A methionine perched at the start of a helix, just past a short loop, is the landmark of this site on a DUF4168 domain-containing protein from Flavobacteriales. More methionines lie nearby, with charged residues around them. Every structure and binding outcome here is a computational prediction, computed by a model rather than measured.

Target sequence: MKKLFLTLTLALASTALFAQIPSMNSMGIDPGKQTDMLMEQLASKIDMSDEQVAKMTDIHNEFFKAADKIVESGTMEQMNKLMGEKDSKVQSLLSKEDFIKYKEVTKQSTGALLDKMRKKSKE

Starting binder, a two-helix minibinder of 63 residues: MEEEEVLFTEEEVERIIAGLRAYYILITMLKLEAGEIDFEEAEEEFNRKMEEVKREVRRRKKP

Here is the predicted structure of the unmutated complex.
Amino acid sequence: MKKLFLTLTLALASTALFAQIPSMNSMGIDPGKQTDMLMEQLASKIDMSDEQVAKMTDIHNEFFKAADKIVESGTMEQMNKLMGEKDSKVQSLLSKEDFIKYKEVTKQSTGALLDKMRKKSKE
Amino acid sequence: MEEEEVLFTEEEVERIIAGLRAYYILITMLKLEAGEIDFEEAEEEFNRKMEEVKREVRRRKKP
């Protein structure tokens, strides 16, 4: 807690240029790449029609764009709502079986990202 | 051993809180998507963290 808090506080204070705005990209997650990465991971698990692929791409492009804005200047309530709306759209587009696979893929890939962020230190 | 006290201007306090808020919104979203927490836990954790952050940063504000 204190070390992480101090590190983040000093990093934010040492960026003396007030033109720097906190964003997903500045924190190491490029929102412009997330949709393509997800769609590649899904292609090995879910057999989607061309129409489903197009709609899934649109849903996630809008999701990551909105998420970036909420990270910058929004609230956790707005993020919760955005995530629920994204899941509802995907659920209505995919079969029940494919939606379960979608949730498994997103959980696993996001869990791996969190593990990587937590495991910076060497052993 | 003990932290040296660094004091911030009002503008620096506002910037630091905004940056930490953005960081914790992102981290909480990732925990939700990873299935580590549910929406109720996410709201509670975020609110608790932000109250702690505000208290600690504002305590270091210049008079």
């Amino acid at each position: 807690m204190k070390k992480l808090f101090l590190t983040l506080t000093l990093a934010l204070a040492s960026t003396a240029l007030f033109a720097q705005i906190p964003s997903m990209n500045s924190m190491g997650i490029d929102p412009g790449k997330q949709t393509d990465m997800l769609m590649e991971q899904l292609a090995s698990k879910i057999d989607m029609s061309d129409e489903q692929v197009a709609k899934m791409t649109d849903i996630h492009n809008e999701f990551f764009k909105a998420a970036d804005k909420i990270v910058e200047s929004g609230t956790m309530e707005q993020m919760n709502k955005l995530m629920g709306e994204k899941d509802s759209k995907v659920q209505s587009l995919l079969s029940k079986e494919d939606f379960i696979k979608y949730k498994e893929v997103t959980k696993q890939s996001t869990g791996a990202l969190l593990d990587k962020m937590r495991k910076k230190s060497k052993e | 051993m003990e932290e040296e006290e660094v004091l911030f201007t009002e503008e620096e306090v506002e910037r630091i809180i905004a940056g930490l808020r953005a960081y914790y919104i992102l981290i909480t979203m990732l925990k939700l998507e990873a299935g580590e927490i549910d929406f109720e836990e996410a709201e509670e954790e975020f609110n608790r963290k932000m109250e702690e952050v505000k208290r600690e940063v504002r305590r270091r504000k210049k008079p």

The landmark is the target's M76, which the binder's T28 and F46 touch at the outset. Each trial changes the running best, initially this starting design. Changed residues always belong to the binder, and the residues they touch belong to the target.

Trial 1 combines R21S, M29A and E56L. In the first helix, R21 hydrogen-bonds to the backbone of the target's G74, and M29 lies against M79 and M83. E56, in the second helix, touches F5. By the model, the variant is less likely to bind. S21 only grazes G74, A29 keeps M79 but not M83, and L56 still meets F5. Shortening two long side chains gives up a hydrogen bond and nonpolar contact, and either could be costly.

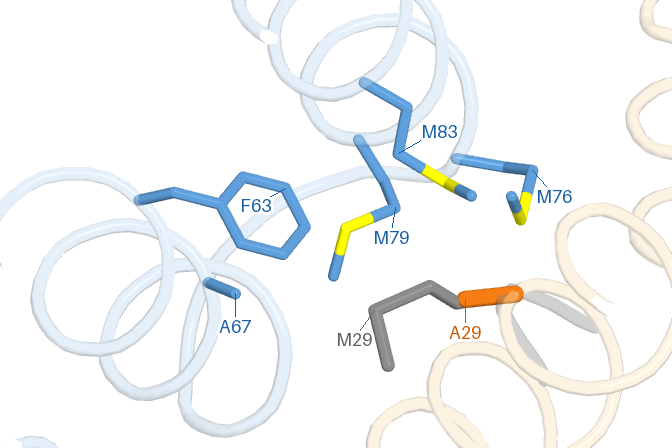
M29A near the target's M76, M79 and M83, with the old side chain gray, the new one orange and target residues blue. Each close-up shows one of several predicted models, with close polar atoms joined by dashes; the discussion ignores those that don't recur across predictions.

Trial 2 makes A22L and F39E. A22, in the first helix, rests on the target's V71, while F39, in the second, covers N80 and M83. The result is a large predicted loss. L22 adds contacts with P22, S23 and M27, and E39 gains a backbone hydrogen bond with N80 but leaves M83. Leucine may crowd a tight spot, or a carboxylate may be a poor substitute for a ring beside methionine.

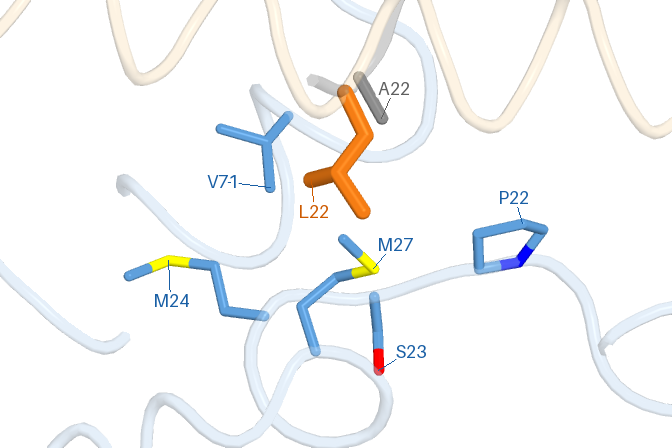
A22L with the target's P22, S23, M24, M27 and V71.

Trial 3 pairs G35W, in the loop between the helices, with V53L in the second helix. G35 just brushes the target's K107, as V53 does F5. This design is inferior by the score. W35 lies along K103 and K107, and L53 settles on F5, but the binder's Y23 and L26 both lose M27. Glycine allows turns that other residues make with difficulty, so tryptophan may strain the loop.

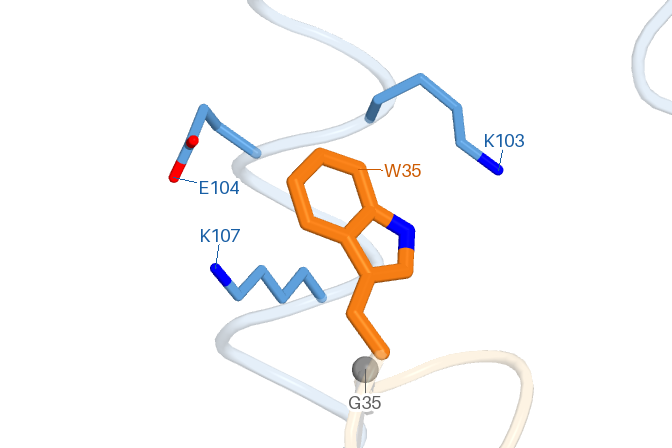
G35W with the target's K103, E104 and K107.

Trial 4 tries R15M and R60H. R15, early in the first helix, leans on the target's F18, and R60, late in the second, scarcely reaches F5. The prediction is essentially unchanged, and the running best stays. M15 touches A19 and I21 instead, while H60 has no lasting partner. Neither arginine seems essential.

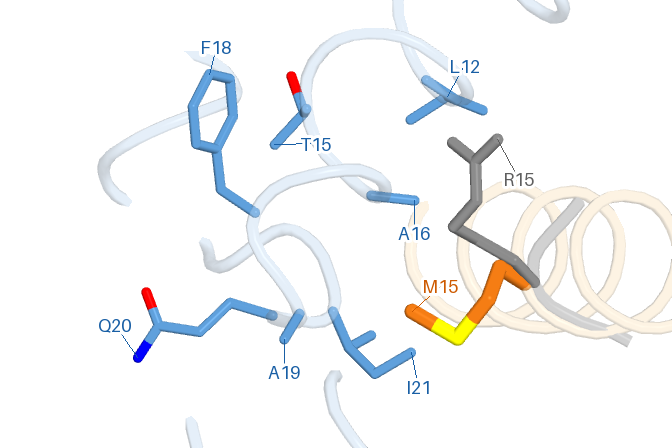
R15M beside the target's F18, A19 and I21.

Trial 5 brings E11D and V53A. E11, in the first helix, has no consistent target contact, and V53 skims the target's F5. The score is about level, so neither change is kept. D11 is equally unengaged, and A53 meets F5 as the binder's V57 leaves it. One small nonpolar contact appears to replace another.

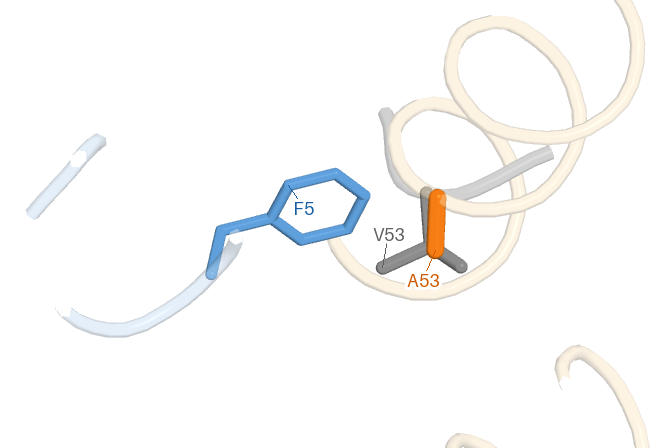
V53A with the target's F5.

Trial 6 combines Y23R, F39I and E43Y. Y23, in the first helix, touches the target's L8 and M27, and F39 covers N80 and M83. E43, in the second helix, sits near the like-charged E77. The model makes this variant less likely to bind. The pose shifts, R23 only grazes I21, and I39 retains just N80. Y43 gains M76 and E77, but that probably cannot make up for removing two aromatic rings from their nonpolar partners.

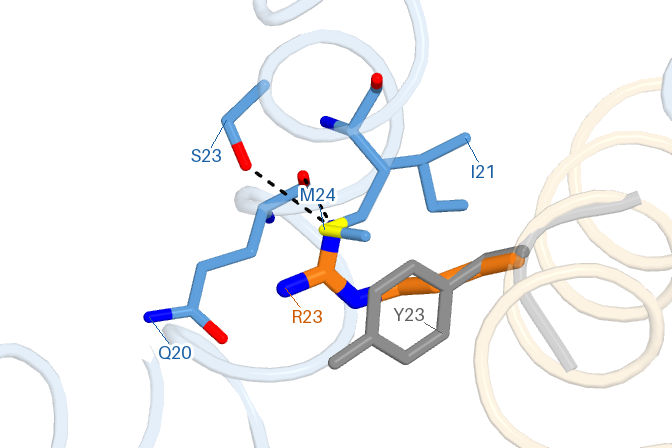
Y23R near the target's Q20, I21, S23 and M24, with the old binder laid onto the new pose.

Trial 7 makes L32M and E43D. L32, late in the first helix, touches the target's M83, and E43 is again the acid beside E77. The outcome is a predicted gain, and both changes enter the running best. M32 spans M76 and M83, while the shorter D43 is no longer close to E77. The binder's I25 and F39 also pick up M76. A flexible methionine may fit this patch better than branched leucine, and charge repulsion may ease, though the two effects cannot be separated.

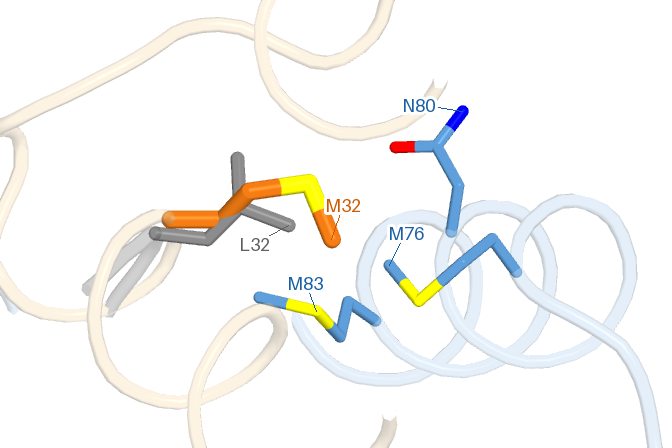
L32M with the target's M76, N80 and M83.

Trial 8 joins E5Q, I16K and E33I. E5, in the opening loop, brushes the target's M1. In the first helix, I16 touches T9 and A13, while E33 lies on M83 and T110 and forms a salt bridge with K86. The modelled chance of binding holds steady, and the running best stands. The pose shifts, Q5 and K16 have no stable partners, and I33 touches M83, T106 and T110. Nonpolar packing may compensate for the missing salt bridge.

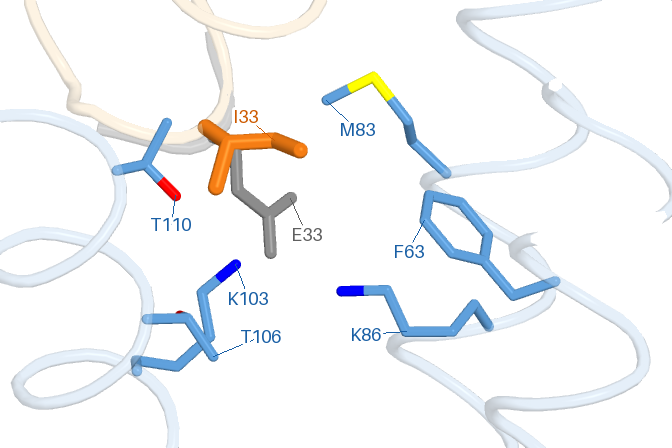
E33I among the target's M83, K86, T106 and T110.

Trial 9 tests R15Y and M29V. R15 now touches the target's A16, and M29 lies against M79 and M83. The variant is far inferior by the score. Y15 hardly reaches I21, V29 trades M83 for M76, and the binder's L26 loses I29 and V71. Since position 15 has already tolerated a substitution, suspicion leans toward valine, which is short, branched near the backbone and less suited to a helix. Tyrosine may still contribute.

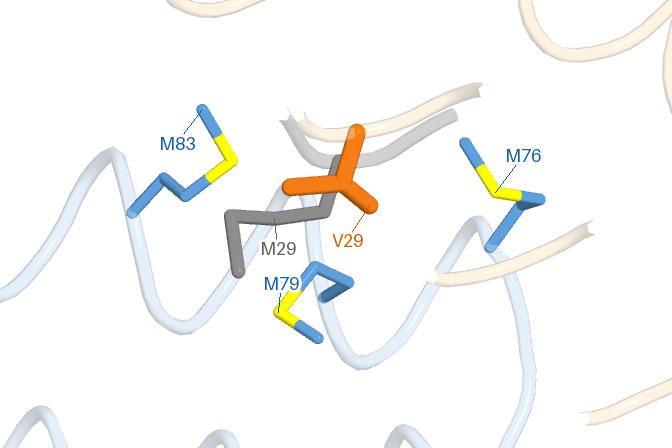
M29V with the target's M76, M79 and M83.

Trial 10 makes A22M and F46W. A22 rests on the target's P22 and V71, and F46, in the second helix, on M76. A predicted loss follows. M22 touches V71 and E72, and W46 adds T75, but the binder's Y23 and L26 lose M27, and L26 also loses I29. The extra bulk may prop the helix away from the target, a reading that also fits leucine at position 22.

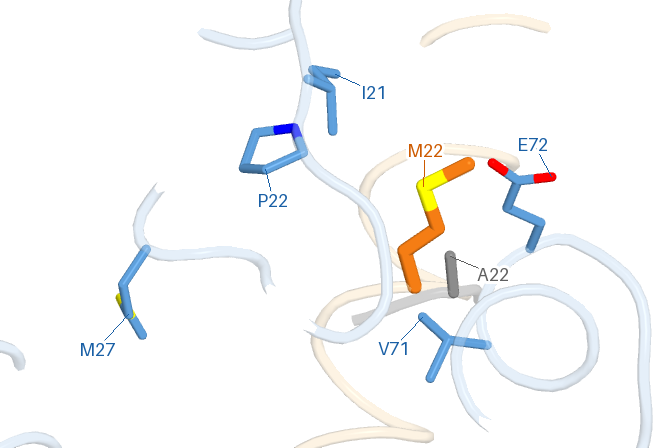
A22M with the target's I21, P22, M27, V71 and E72.

Trial 11 pairs F8Y with A18G. F8, in the opening loop, touches the target's T9, and A18, in the first helix, grazes P22. The model finds binding about as likely as before, and the running best is retained. Y8 has no regular contact, while G18 still grazes P22. The contact with T9 seems to count for little.

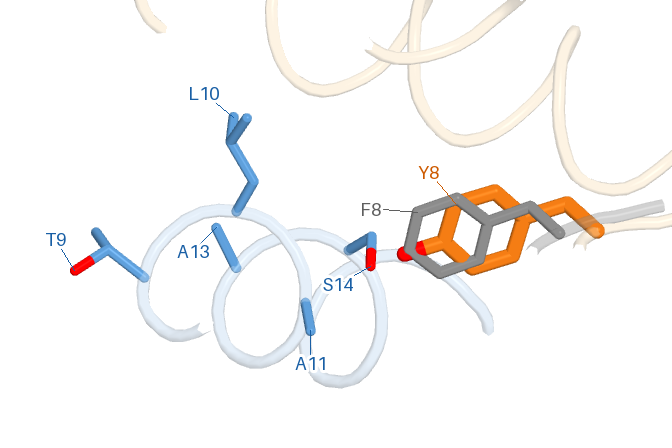
F8Y beside the target's T9, L10 and A13.

Trial 12 makes I16V and L30E, both in the first helix. I16 touches the target's T9 and A13, and L30 nestles among T110, L113, L114 and M117. By the model, the variant is much less likely to bind. No reliable placement emerges, so its contacts cannot be read. Position 16 has already accepted lysine, making L30E the likelier cause: burying a carboxylate among nonpolar side chains strips away its water with little in return.

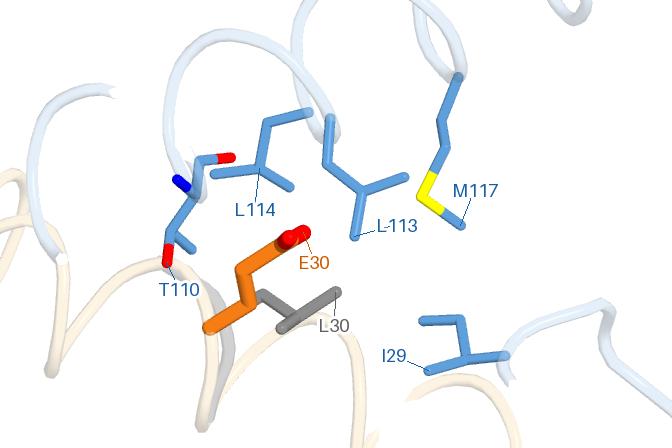
L30E among the target's T110, L113, L114 and M117, with the variant laid onto the earlier design's pose.

Trial 13 combines L20K, Y24V and T28M, all in the first helix. L20 touches the target's L8 and L12, Y24 has no settled partner, and T28 meets M76. The design is superior by the score and becomes the running best, with all three changes. K20 and V24 make no steady contacts, and M28 stays on M76. The binder's F8, I16 and Y23 also give up contacts with the target's L8 or T9. Methionine may suit both the helix and M76 better than threonine, but the contacts do not clearly explain the gain.

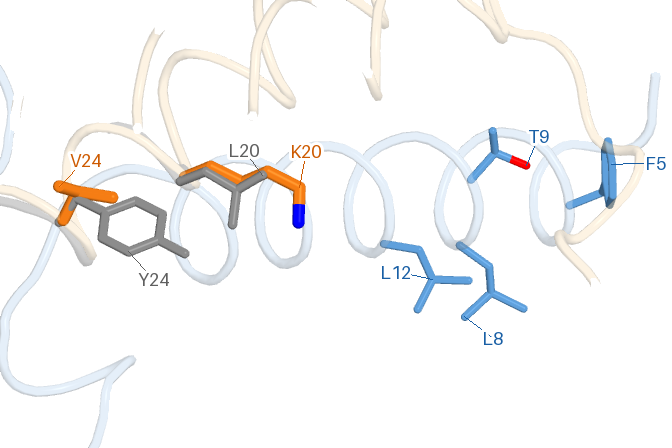
L20K and Y24V with the target's F5, L8, T9 and L12.

Trial 14 tries M29K and E36Q. M29 lies against the target's M79 and M83. E36, in the connecting loop, forms a salt bridge with R118 but also sits near the like-charged D115. There is no clear predicted gain or loss, and neither change is adopted. K29 reaches F63, A67 and M79, while Q36 skims G111 and L114. Lysine's long, unbranched chain may stand in for methionine as alanine and valine cannot. At position 36, an attraction and a repulsion vanish together and may cancel.

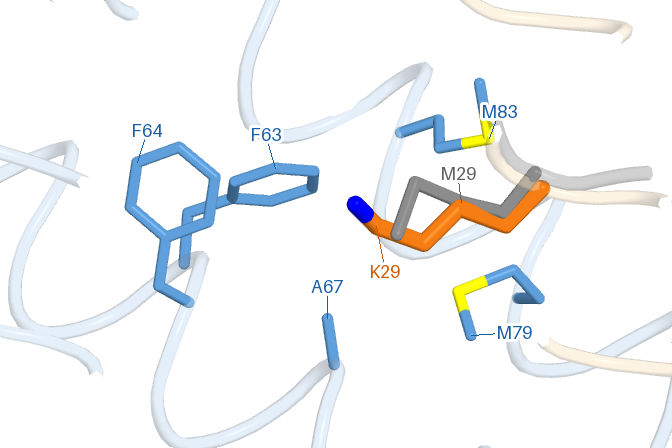
M29K with the target's F63, A67, M79 and M83.

Trial 15 brings A22L, L26A and F39L. A22 rests on the target's V71, and L26, one helical turn along, touches M24, M27, I29 and V71. F39 now covers M76, E77 and N80. The predicted loss is large. The model cannot place the binder with confidence. Alanine at 26 probably empties a nonpolar hollow that leucine at 22 cannot refill, although the smaller side chain at 39 may share the blame.

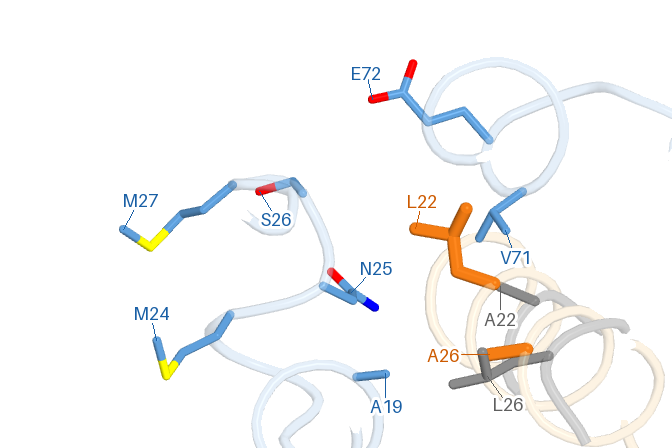
A22L and L26A near the target's M24, M27 and V71.

Trial 16 makes E36Y and F39L. E36 pairs with the target's R118 close to D115, and F39 covers M76, E77 and N80. This variant is inferior by the score. Y36 lies on G111 and L114, L39 loses E77, and the binder's M29 parts from M83. Glutamine was tolerated at 36 without the salt bridge, so tyrosine's bulk or the loss of phenylalanine's broad face is the more plausible cause.

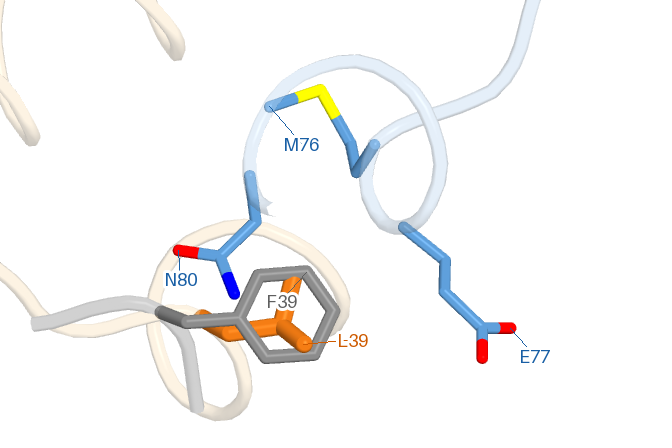
F39L with the target's M76, E77 and N80.

Trial 17 combines G19A, G35L and E36Q. G19, in the first helix, brushes the target's Q20 and I21. In the loop, G35 grazes K107 and E36 pairs with R118. Binding is far less likely, by the model. No dependable pose is found. Since E36Q was tolerated earlier, the glycines are the likelier explanation: leucine may distort the turn, as tryptophan may have, or alanine may crowd a close approach to the target.

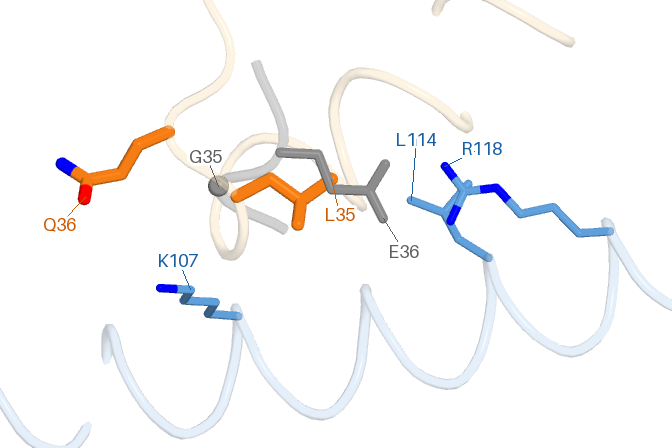
G35L and E36Q near the target's K107, L114 and R118, with the variant laid onto the earlier design's pose.

The best design overall comes from trial 13 and carries L20K, Y24V, T28M, L32M and E43D. It is far superior to the start by the score, and its predicted interface is confident.

Final binder sequence: MEEEEVLFTEEEVERIIAGKRAYVILIMMLKMEAGEIDFEEADEEFNRKMEEVKREVRRRKKP

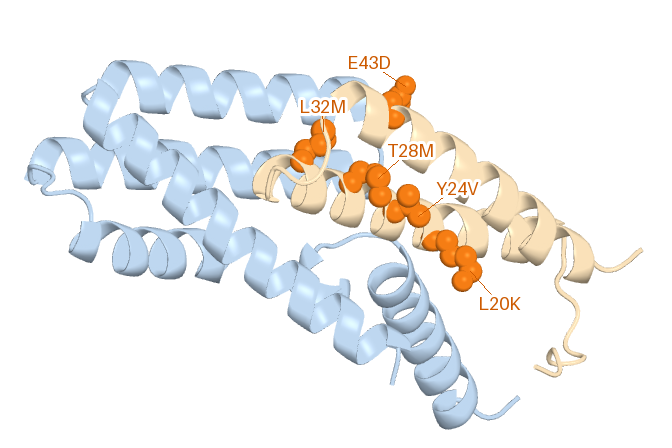
The whole final complex, with the target pale blue, the binder pale orange and side chains that differ from the start as orange spheres.

For this target, the predictions favor a nonpolar helical face fitted to a methionine-rich surface. The binder's I25, M28 and F46 gather around the target's M76, while M29 and M32 cover M83 and M29 also reaches M79. Position 29 appears to need a long, unbranched side chain. Leucines suit two further patches, with the binder's L26 against M24, M27, I29 and V71, and its L30 against T110, L113 and L114. Aromatic rings are favored at 23, against M27 and M117, and at 39, where every design without phenylalanine scores lower.

The predictions also favor keeping alanine at binder position 22, glycine at 19 and 35, and the hydrogen bond from R21 to the target's G74. A short acid at 43 may limit repulsion from the target's E77. The salt bridges from the binder's E33 and E36 appear replaceable, and contacts with the target's N-terminal stretch appear dispensable. The changes to avoid are a charge at 30, short side chains at 26 or 29, and bulk where the binder turns or approaches the target closely. Because every trial makes several changes together, each of these preferences remains an inference from modelled results.